The target is a DUF3168 domain-containing protein from a Chloroflexota bacterium.

Target sequence: MAEAIGEAKRGLAAALASIEGLRVYDYEPDGVHEFPAAIVRLESREPVETLGGGAVRGSMRVEVLAPITDARQADETLGAFLEPQGALSIEAAATADRTWGGTVDDARLVRVDNIGKRKVGGVQCLGADFCFWFVRGE

Starting binder sequence: SRQLGDSPLSQEAFVTSAEIRILARRGGPAERRILARVRRQFDRLNALYEAHPDDPRIQRRFRRKLQAWLRILAALDRQIRAR

Co-folded model of the target and the binder:
């Protein structure tokens, strides 16, 4: 896949893979079988008007999941993911190199939302969504 | 939910900052001098905006400058592409 969006998703996924013990998907999985997990999704994209049409701007949404089999451990794990710093910090991993290995020209975390319980593939999880803006030139 | 500055004005600021960087990579010395001046002006006003994000006078000033910078960036893009 040589498309710019696929490259950006793989770049973000690679940045998140620096977090030990985190299973990262750069595609929509049929089910999640390893926890904790992160799923990288494109949320929006549009052309950058100023740069003549070859550049894009957009947002990625990362859904981070911890299993609820041990509720205290799940809450502690999610809390560590939510911290702006630390070995498990999603923000720190995703912004240590704001170019995601050169797949984008800039990126930043802009929102964390949807914190709480959800089901993914029928499995009850504790999770949160991280929204990142990005810009990629030609 | 955690609020980290996802307003339309913050988004345009983020995109403008990236555009300056992209054009600086593509441009020659003359373009890079102009872009360095724009970067300094942008960083100053963006810092002011971030310090007072709800002040409508600062918002209006930043919005006006972003529009002026947009015109400069578009002209530089055309100049670089013409080579």
């Amino acid at each position: 896949m040589a498309e710019a969006i696929g490259e950006a998703k793989r770049g973000l996924a690679a940045a998140l893979a620096s977090i030990e013990g985190l299973r990262v998907y750069d595609y929509e999985p049929d089910g999640v079988h390893e926890f904790p997990a992160a799923i990288v999704r494109l949320e929006s994209r549009e052309p950058v008007e100023t740069l003549g049409g070859g550049a894009v701007r957009g947002s990625m949404r990362v859904e981070v999941l911890a299993p609820i089999t041990d509720a205290r451990q799940a809450d502690e794990t999610l809390g560590a993911f939510l911290e702006p710093q630390g070995a498990l910090s999603i923000e720190a991993a995703a912004t240590a190199d704001r170019t995601w290995g050169g797949t984008v020209d800039d990126a930043r975390l802009v929102r964390v939302d949807n914190i709480g319980k959800r089901k993914v593939g029928g499995v009850q999880c504790l999770g949160a969504d991280f929204c990142f803006w990005f810009v990629r030139g030609e | 939910s955690r609020q980290l500055g996802d307003s339309p004005l913050s988004q345009e600021a983020f995109v403008t900052s990236a555009e300056i960087r992209i054009l600086a990579r593509r441009g020659g010395p003359a373009e890079r001098r102009i872009l360095a001046r724009v970067r300094r002006q942008f960083d100053r006003l963006n810092a002011l905006y971030e310090a007072h994000p709800d002040d409508p006078r600062i918002q209006r000033r930043f919005r006006r400058k972003l529009q002026a910078w947009l015109r400069i960036l578009a002209a530089l893009d055309r100049q670089i592409r013409a080579r």

All structures and effects described here were computed rather than measured, and real binding may differ.

The first candidate carried Ile22Val, in the binder's first helix, where isoleucine lay against the target's Leu51 and Asp105. Relative to the starting design, which served as the reference, the variant was predicted to reduce binding. Valine reached the same residues, but being a carbon shorter, it probably filled the space less well.

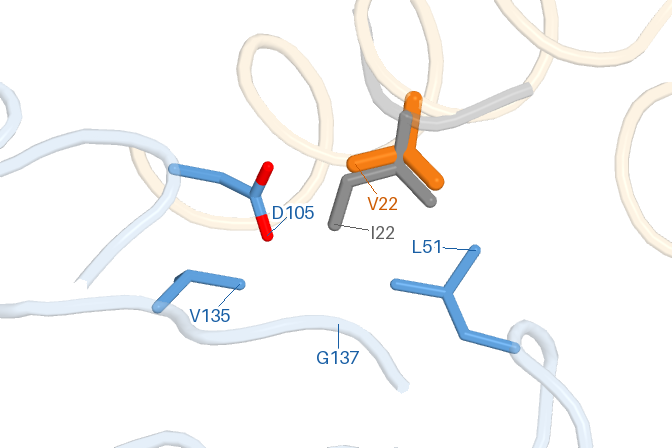
Ile22Val beside the target's Leu51 and Asp105, with the old side chain gray, the new one orange and target residues blue. Here and below, any dashes link polar atoms that lie close in one sampled model; some don't hold up in repeat predictions, and the text doesn't count them.

The next candidate combined Glu12Pro in the first helix with Arg81Lys in the third. Glu12 had formed a salt bridge with the target's Arg57, while Arg81 had paired with the target's Glu138 and hydrogen-bonded to its Leu51 backbone. Introducing these mutations sharply decreased predicted affinity. Lysine kept the backbone bond, but both salt bridges disappeared. Proline may also have strained the helix, and the two effects could not be separated.

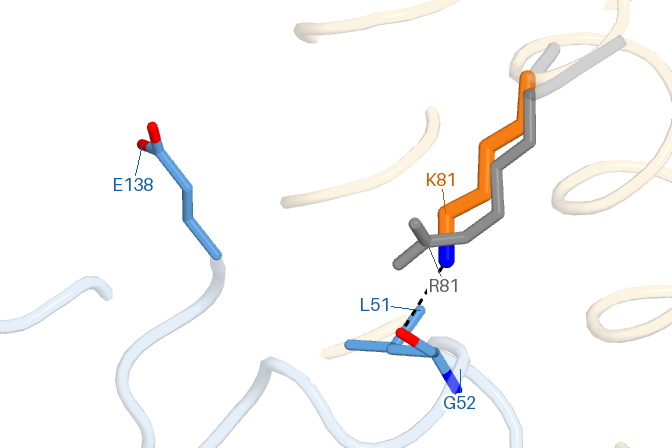
Arg81Lys with the target's Leu51, Gly52 and Glu138.

Val15Asp and Ala74Arg changed a first-helix valine resting against the target's Arg57 and a third-helix alanine grazing its Thr50. Computationally, this binder bound very unfavorably compared with the reference. Asp15 paired with Arg57 and Arg74 bonded to the Thr50 backbone, but the binder's Glu12 lost its salt bridge, and its Glu19 and Leu23 lost contact with the target's Val48 and Leu51, respectively. The new polar interactions apparently came at the expense of better ones.

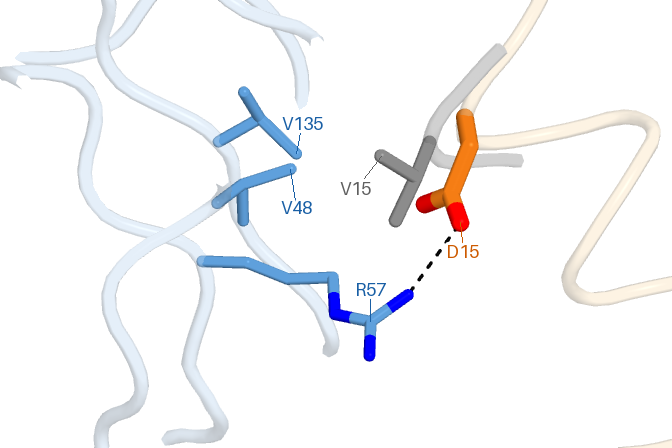
Val15Asp with the target's Val48, Arg57 and Val135.

Phe14Tyr added a hydroxyl to a first-helix ring nestled among the target's strand residues Asp106 to Arg108 and Trp133 to Val135. The predicted effect was unfavorable for binding. Tyrosine hydrogen-bonded to the target's Asp106 and Ala107, yet the binder's Asp6 and Ser10 came away from Trp133. Accommodating the hydroxyl probably shifted the surrounding binder.

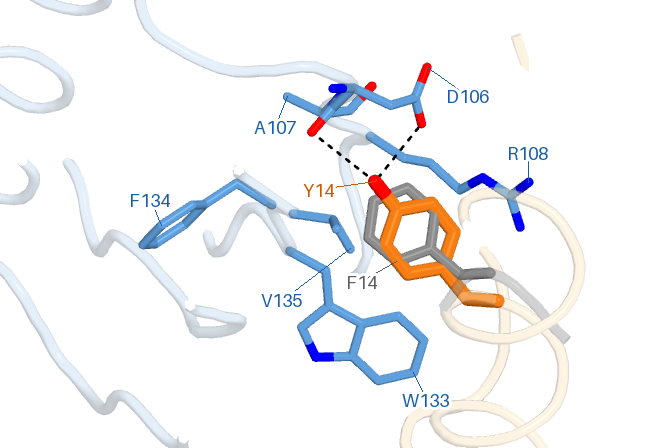
Phe14Tyr among the target's Asp106, Ala107, Arg108, Trp133, Phe134 and Val135.

Arg2Tyr altered the N-terminal loop, where arginine had paired with the target's Glu91, bonded to its Leu82 and Val112 backbones, and leaned on Val112. The mutation brought essentially no shift in predicted binding, and the reference stayed. Tyrosine retained only the packing against Val112, while the binder's Ser1 picked up a hydrogen bond to Glu91. This end of the chain seemed able to rearrange at little cost.

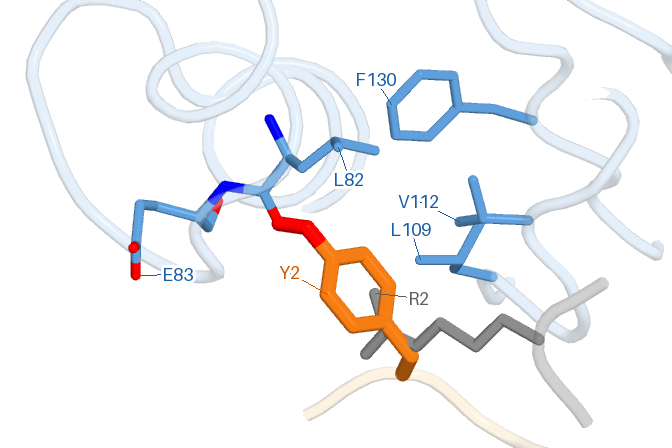
Arg2Tyr near the target's Leu82, Leu109 and Val112, with the old binder laid onto the new pose.

Gln11Arg and Glu12Ala changed first-helix neighbors that had touched the target's Trp133 and Arg57, respectively. What this pair did to modelled binding was reduce it. Arg11 stayed on Trp133 and gained a salt bridge to the target's Glu46, but Ala12 made no lasting contact. The new bridge may have been a poor substitute for the one to Arg57.

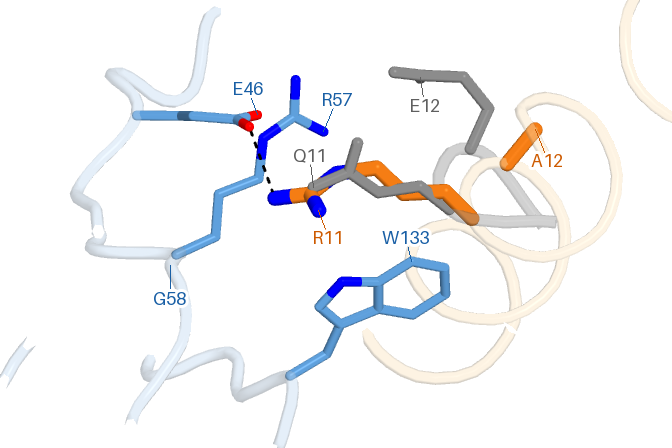
Gln11Arg and Glu12Ala with the target's Glu46, Arg57 and Trp133.

Val15Glu came with Leu23Tyr, replacing first-helix side chains that lay against the target's Arg57 and Leu51. Introducing them decreased the expected affinity. Glu15 paired with Arg57, and Tyr23 kept Leu51 while bonding to the target's Thr50 backbone. However, the binder's Glu12 again lost Arg57 and its Asp77 lost Leu51. An acid at position 15 seemed to displace the existing salt bridge, though the bulkier tyrosine may have shared the blame.

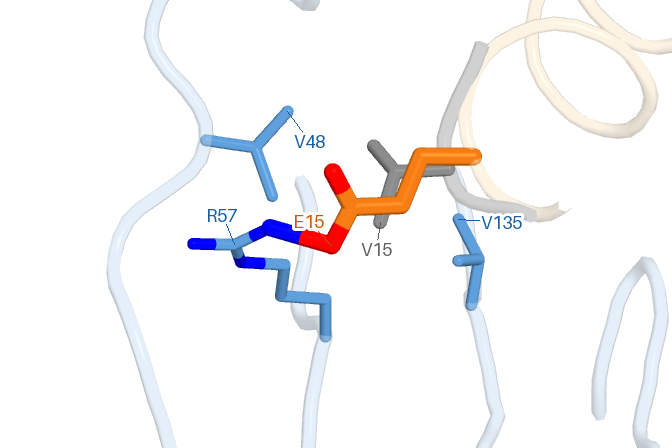
Val15Glu with the target's Val48, Arg57 and Val135.

Ser10Val was then combined with Phe14Tyr. The first-helix serine had touched the target's Trp133, which also bordered the phenylalanine's site. In the calculation, this binder bound far less favorably than the reference. It could not be placed reliably on the target, so its contacts could not be read. Since Phe14Tyr alone had cost less, the branched valine probably added to the damage.

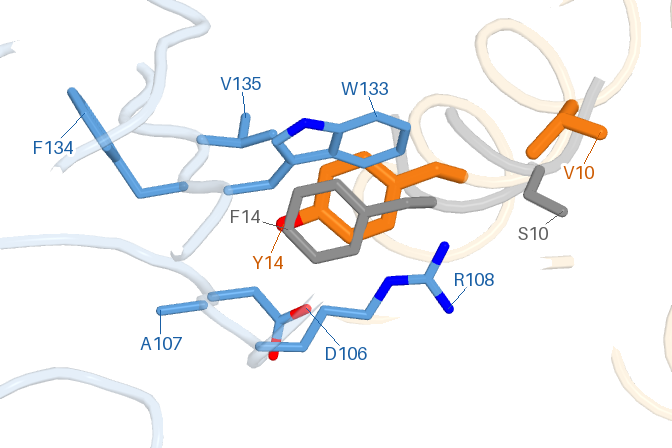
Phe14Tyr and Ser10Val with the target's Asp106, Arg108, Trp133 and Val135.

Ser1Tyr and Val15Leu enlarged the terminal serine, which had no stable partner, and the valine beside the target's Arg57. The predicted effect was strongly unfavorable. Tyr1 found the target's Val112, while Leu15 exchanged Arg57 for the target's Val48. The binder's Glu12, Glu19 and Leu23 each lost a contact, which suggested that leucine nudged the helix out of position, although it was not tested alone.

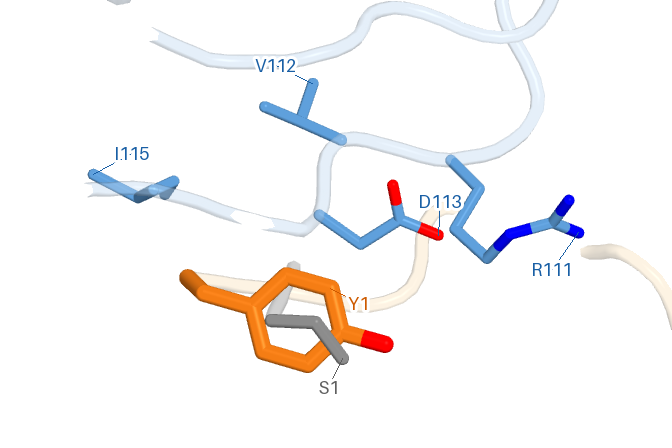
Ser1Tyr near the target's Arg111, Val112, Asp113 and Ile115.

Ser1Ile and Phe14Trp changed that same free serine and the ring seated between the target's Arg108 and Trp133. The result was a steep decline in predicted binding. Ile1 found no partner, and Trp14 touched the same residues as phenylalanine had. As with tyrosine, though, the binder's Asp6 and Ser10 left Trp133, so the site probably lacked room for a larger ring.

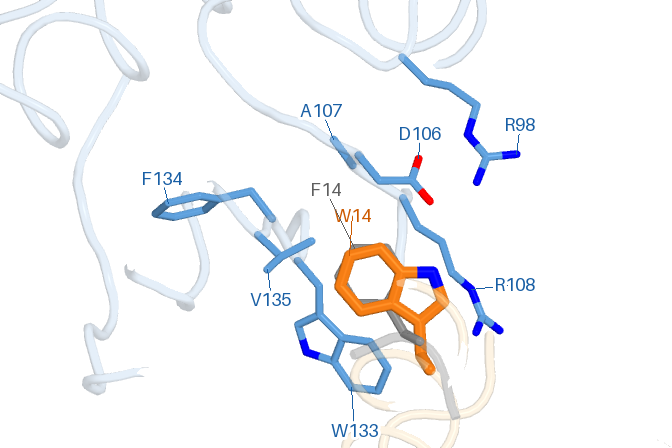
Phe14Trp among the target's Asp106, Ala107, Arg108, Trp133, Phe134 and Val135.

The following candidate carried Leu4Ile and Leu23Ala. Leu4, in the N-terminal loop, had lain along the target's Leu109 and Val110, with a backbone bond to the latter, and Leu23 had covered the target's Leu51. This variant was predicted to reduce binding greatly. Ile4 preserved its contacts and added a backbone bond to the target's Arg108, whereas Ala23 no longer reached Leu51, nor did the binder's Asp77. Uncovering that hydrophobic side chain was the likelier cause.

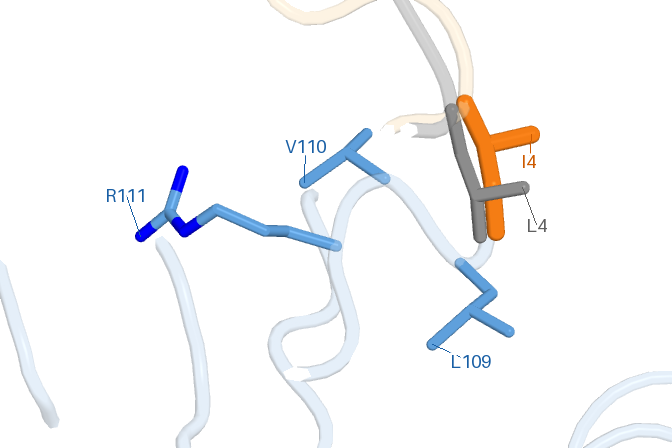
Leu4Ile with the target's Leu109, Val110 and Arg111.

Glu19Arg reversed a charge in the first helix, where glutamate had lain across the target's Val48, Thr50 and Leu51 and hydrogen-bonded to Thr50. Introducing it greatly decreased predicted affinity. Arginine bonded to the Thr50 backbone but missed Val48. The binder's Glu12 and Val15 lost the target's Arg57, and its Leu23 lost Leu51. A long cation probably suited this largely nonpolar patch poorly, especially with Arg57 nearby.

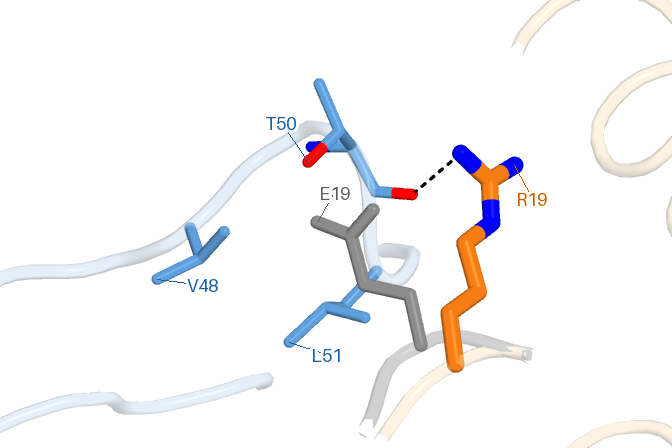
Glu19Arg with the target's Val48, Thr50 and Leu51.

Glu19Met put an uncharged side chain in place of that same glutamate on the target's Val48, Thr50 and Leu51. Computationally, this binder bound favorably compared with the reference, and replaced it. Methionine gave up the hydrogen bond but touched the same residues, and the binder's Gln11 now reached the target's Arg57. A flexible hydrophobic chain could presumably cover the patch without the cost of burying a charge.

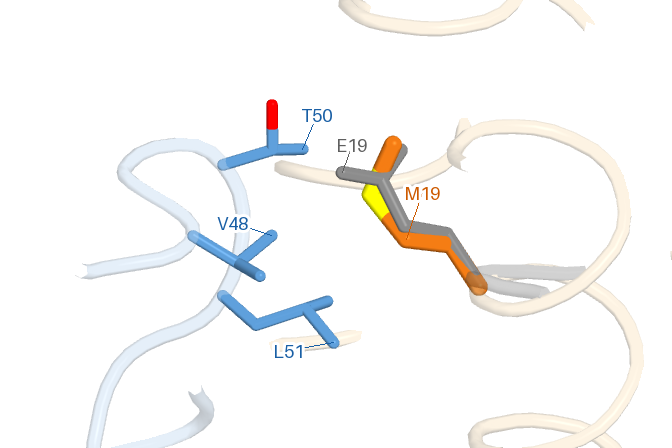
Glu19Met with the target's Val48, Thr50 and Leu51.

On the Met19 background, Leu23Lys and Ala74Leu replaced the leucine against the target's Leu51 and the alanine skimming its Thr50. The computed effect was highly unfavorable for binding. No dependable arrangement of the complex emerged, leaving the cause uncertain. Charge beside Leu51 and crowding near Thr50 were both plausible.

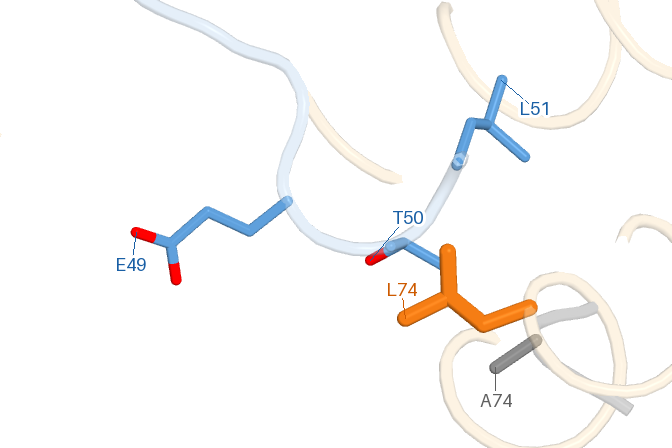
Ala74Leu near the target's Glu49, Thr50 and Leu51, with the variant laid onto the earlier design's pose.

Gln11Glu and Arg26Ser came next, both in the first helix. Gln11 had rested on the target's Arg57 and Trp133, while Arg26 had only brushed its Gly137 and Glu138. The pair gave an improvement in predicted binding and was carried forward. Glu11 kept its contacts and formed a salt bridge with Arg57, despite approaching the target's like-charged Glu46. Ser26 had no regular partner, and the binder's Val15 gained the target's Val135. Either the new bridge or the removal of a long, little-used arginine could have helped.

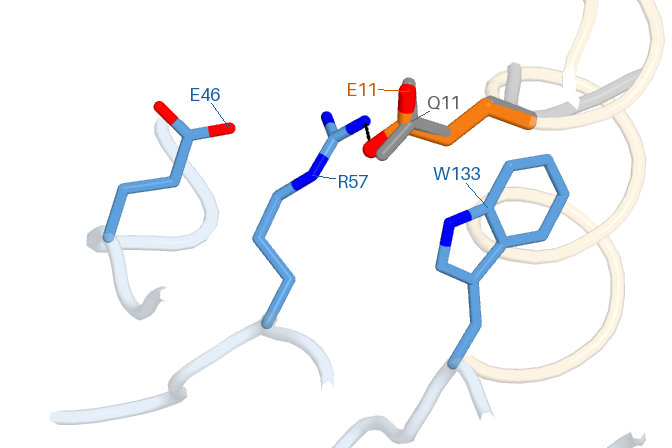
Gln11Glu with the target's Glu46, Arg57 and Trp133.

Glu12Trp, made alone in this new reference, replaced the neighboring glutamate that also paired with the target's Arg57. It was predicted to reduce binding severely. Tryptophan made no sustained contact, and farther along the helix the binder's Ile22 and Leu23 both lost the target's Leu51. Together with the proline and alanine candidates, this suggested that the Glu12 salt bridge helped hold the helix in place, even with Glu11 present.

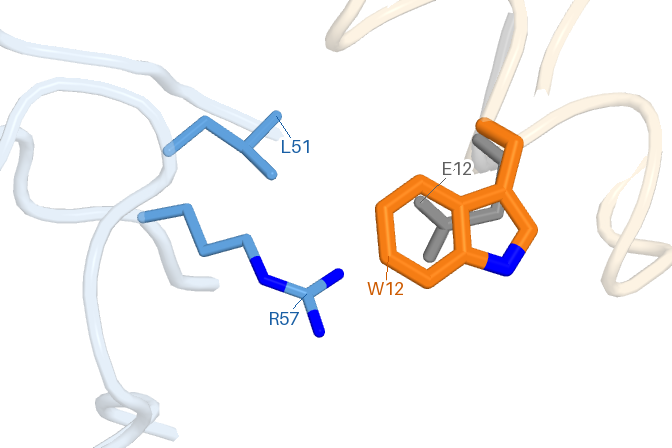
Glu12Trp with the target's Leu51 and Arg57.

Gly5Asn and Arg25Lys changed a loop glycine whose backbone bonded to the target's Arg108 and a first-helix arginine paired with its Asp105. Introducing them increased the expected affinity, and this candidate became the reference. Lys25 preserved the salt bridge, while Asn5 lost the backbone bond and only lightly met the target's Val110 and Trp133. These contacts did not explain the gain, and neither mutation could be credited separately.

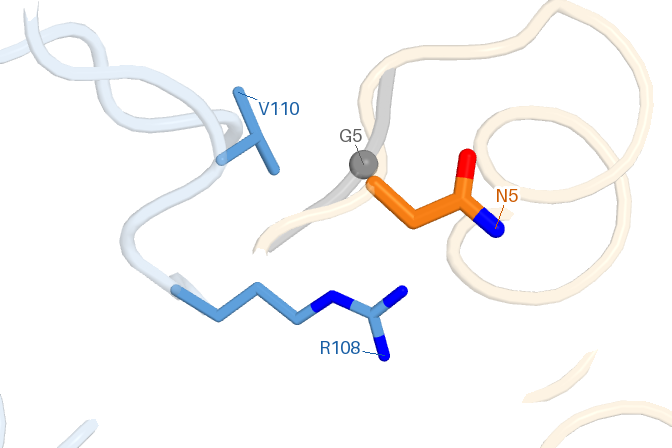
Gly5Asn with the target's Arg108 and Val110.

Glu11Gln restored the original residue where glutamate had touched the target's Trp133, paired with its Arg57 and sat near its Glu46. Computationally, this binder bound comparably to the reference, which was retained. Glutamine kept the packing but shed both the salt bridge and the repulsion, which may have roughly cancelled. That hinted that Arg26Ser had mattered in the earlier pair, although it was never tested alone.

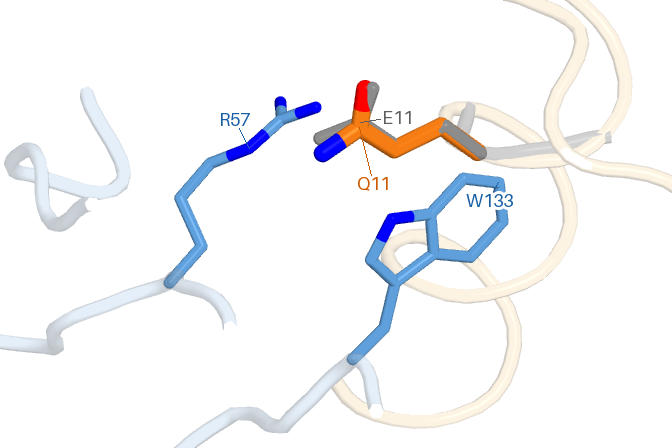
Glu11Gln with the target's Arg57 and Trp133.

The best design overall therefore carried Gly5Asn, Gln11Glu, Glu19Met, Arg25Lys and Arg26Ser. It was predicted to bind far better than the starting design, with a confidently modelled interface.

Final binder sequence: SRQLNDSPLSEEAFVTSAMIRILAKSGGPAERRILARVRRQFDRLNALYEAHPDDPRIQRRFRRKLQAWLRILAALDRQIRAR

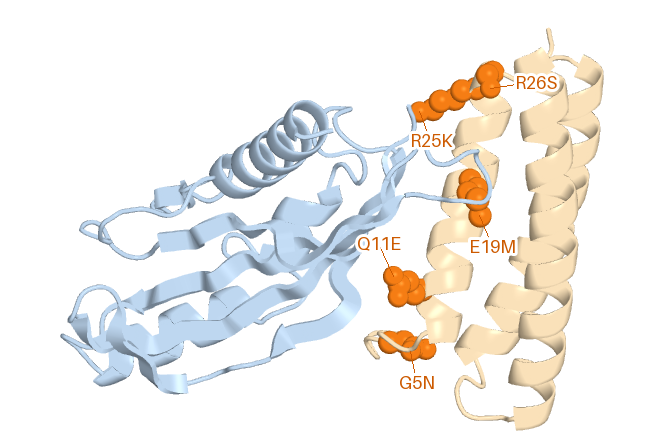
The final complex, with the target pale blue, the binder pale orange and the side chains that differ from the start shown as orange spheres.

For this target, the predictions favored a helix with closely fitted hydrophobic side chains. These were phenylalanine at binder position 14 between the target's Arg108 and Trp133, methionine at 19 across its Val48, Thr50 and Leu51, and isoleucine at 22 and leucine at 23 against Leu51. Ser10, Val15 and Ala74 appeared best left small, though they were changed only in pairs. Among charged binder residues, the clearest preference was for Glu12 opposite the target's Arg57. The best design also paired Asp6, Arg21, Lys25 and Arg81 with the target's Arg111, Asp106, Asp105 and Glu138, respectively, while positions 2 and 11 tolerated some change. The predictions argued against larger rings at 14, charge at 19, shorter side chains around Leu51, and new polar bonds gained by disturbing existing packing or the Glu12 salt bridge.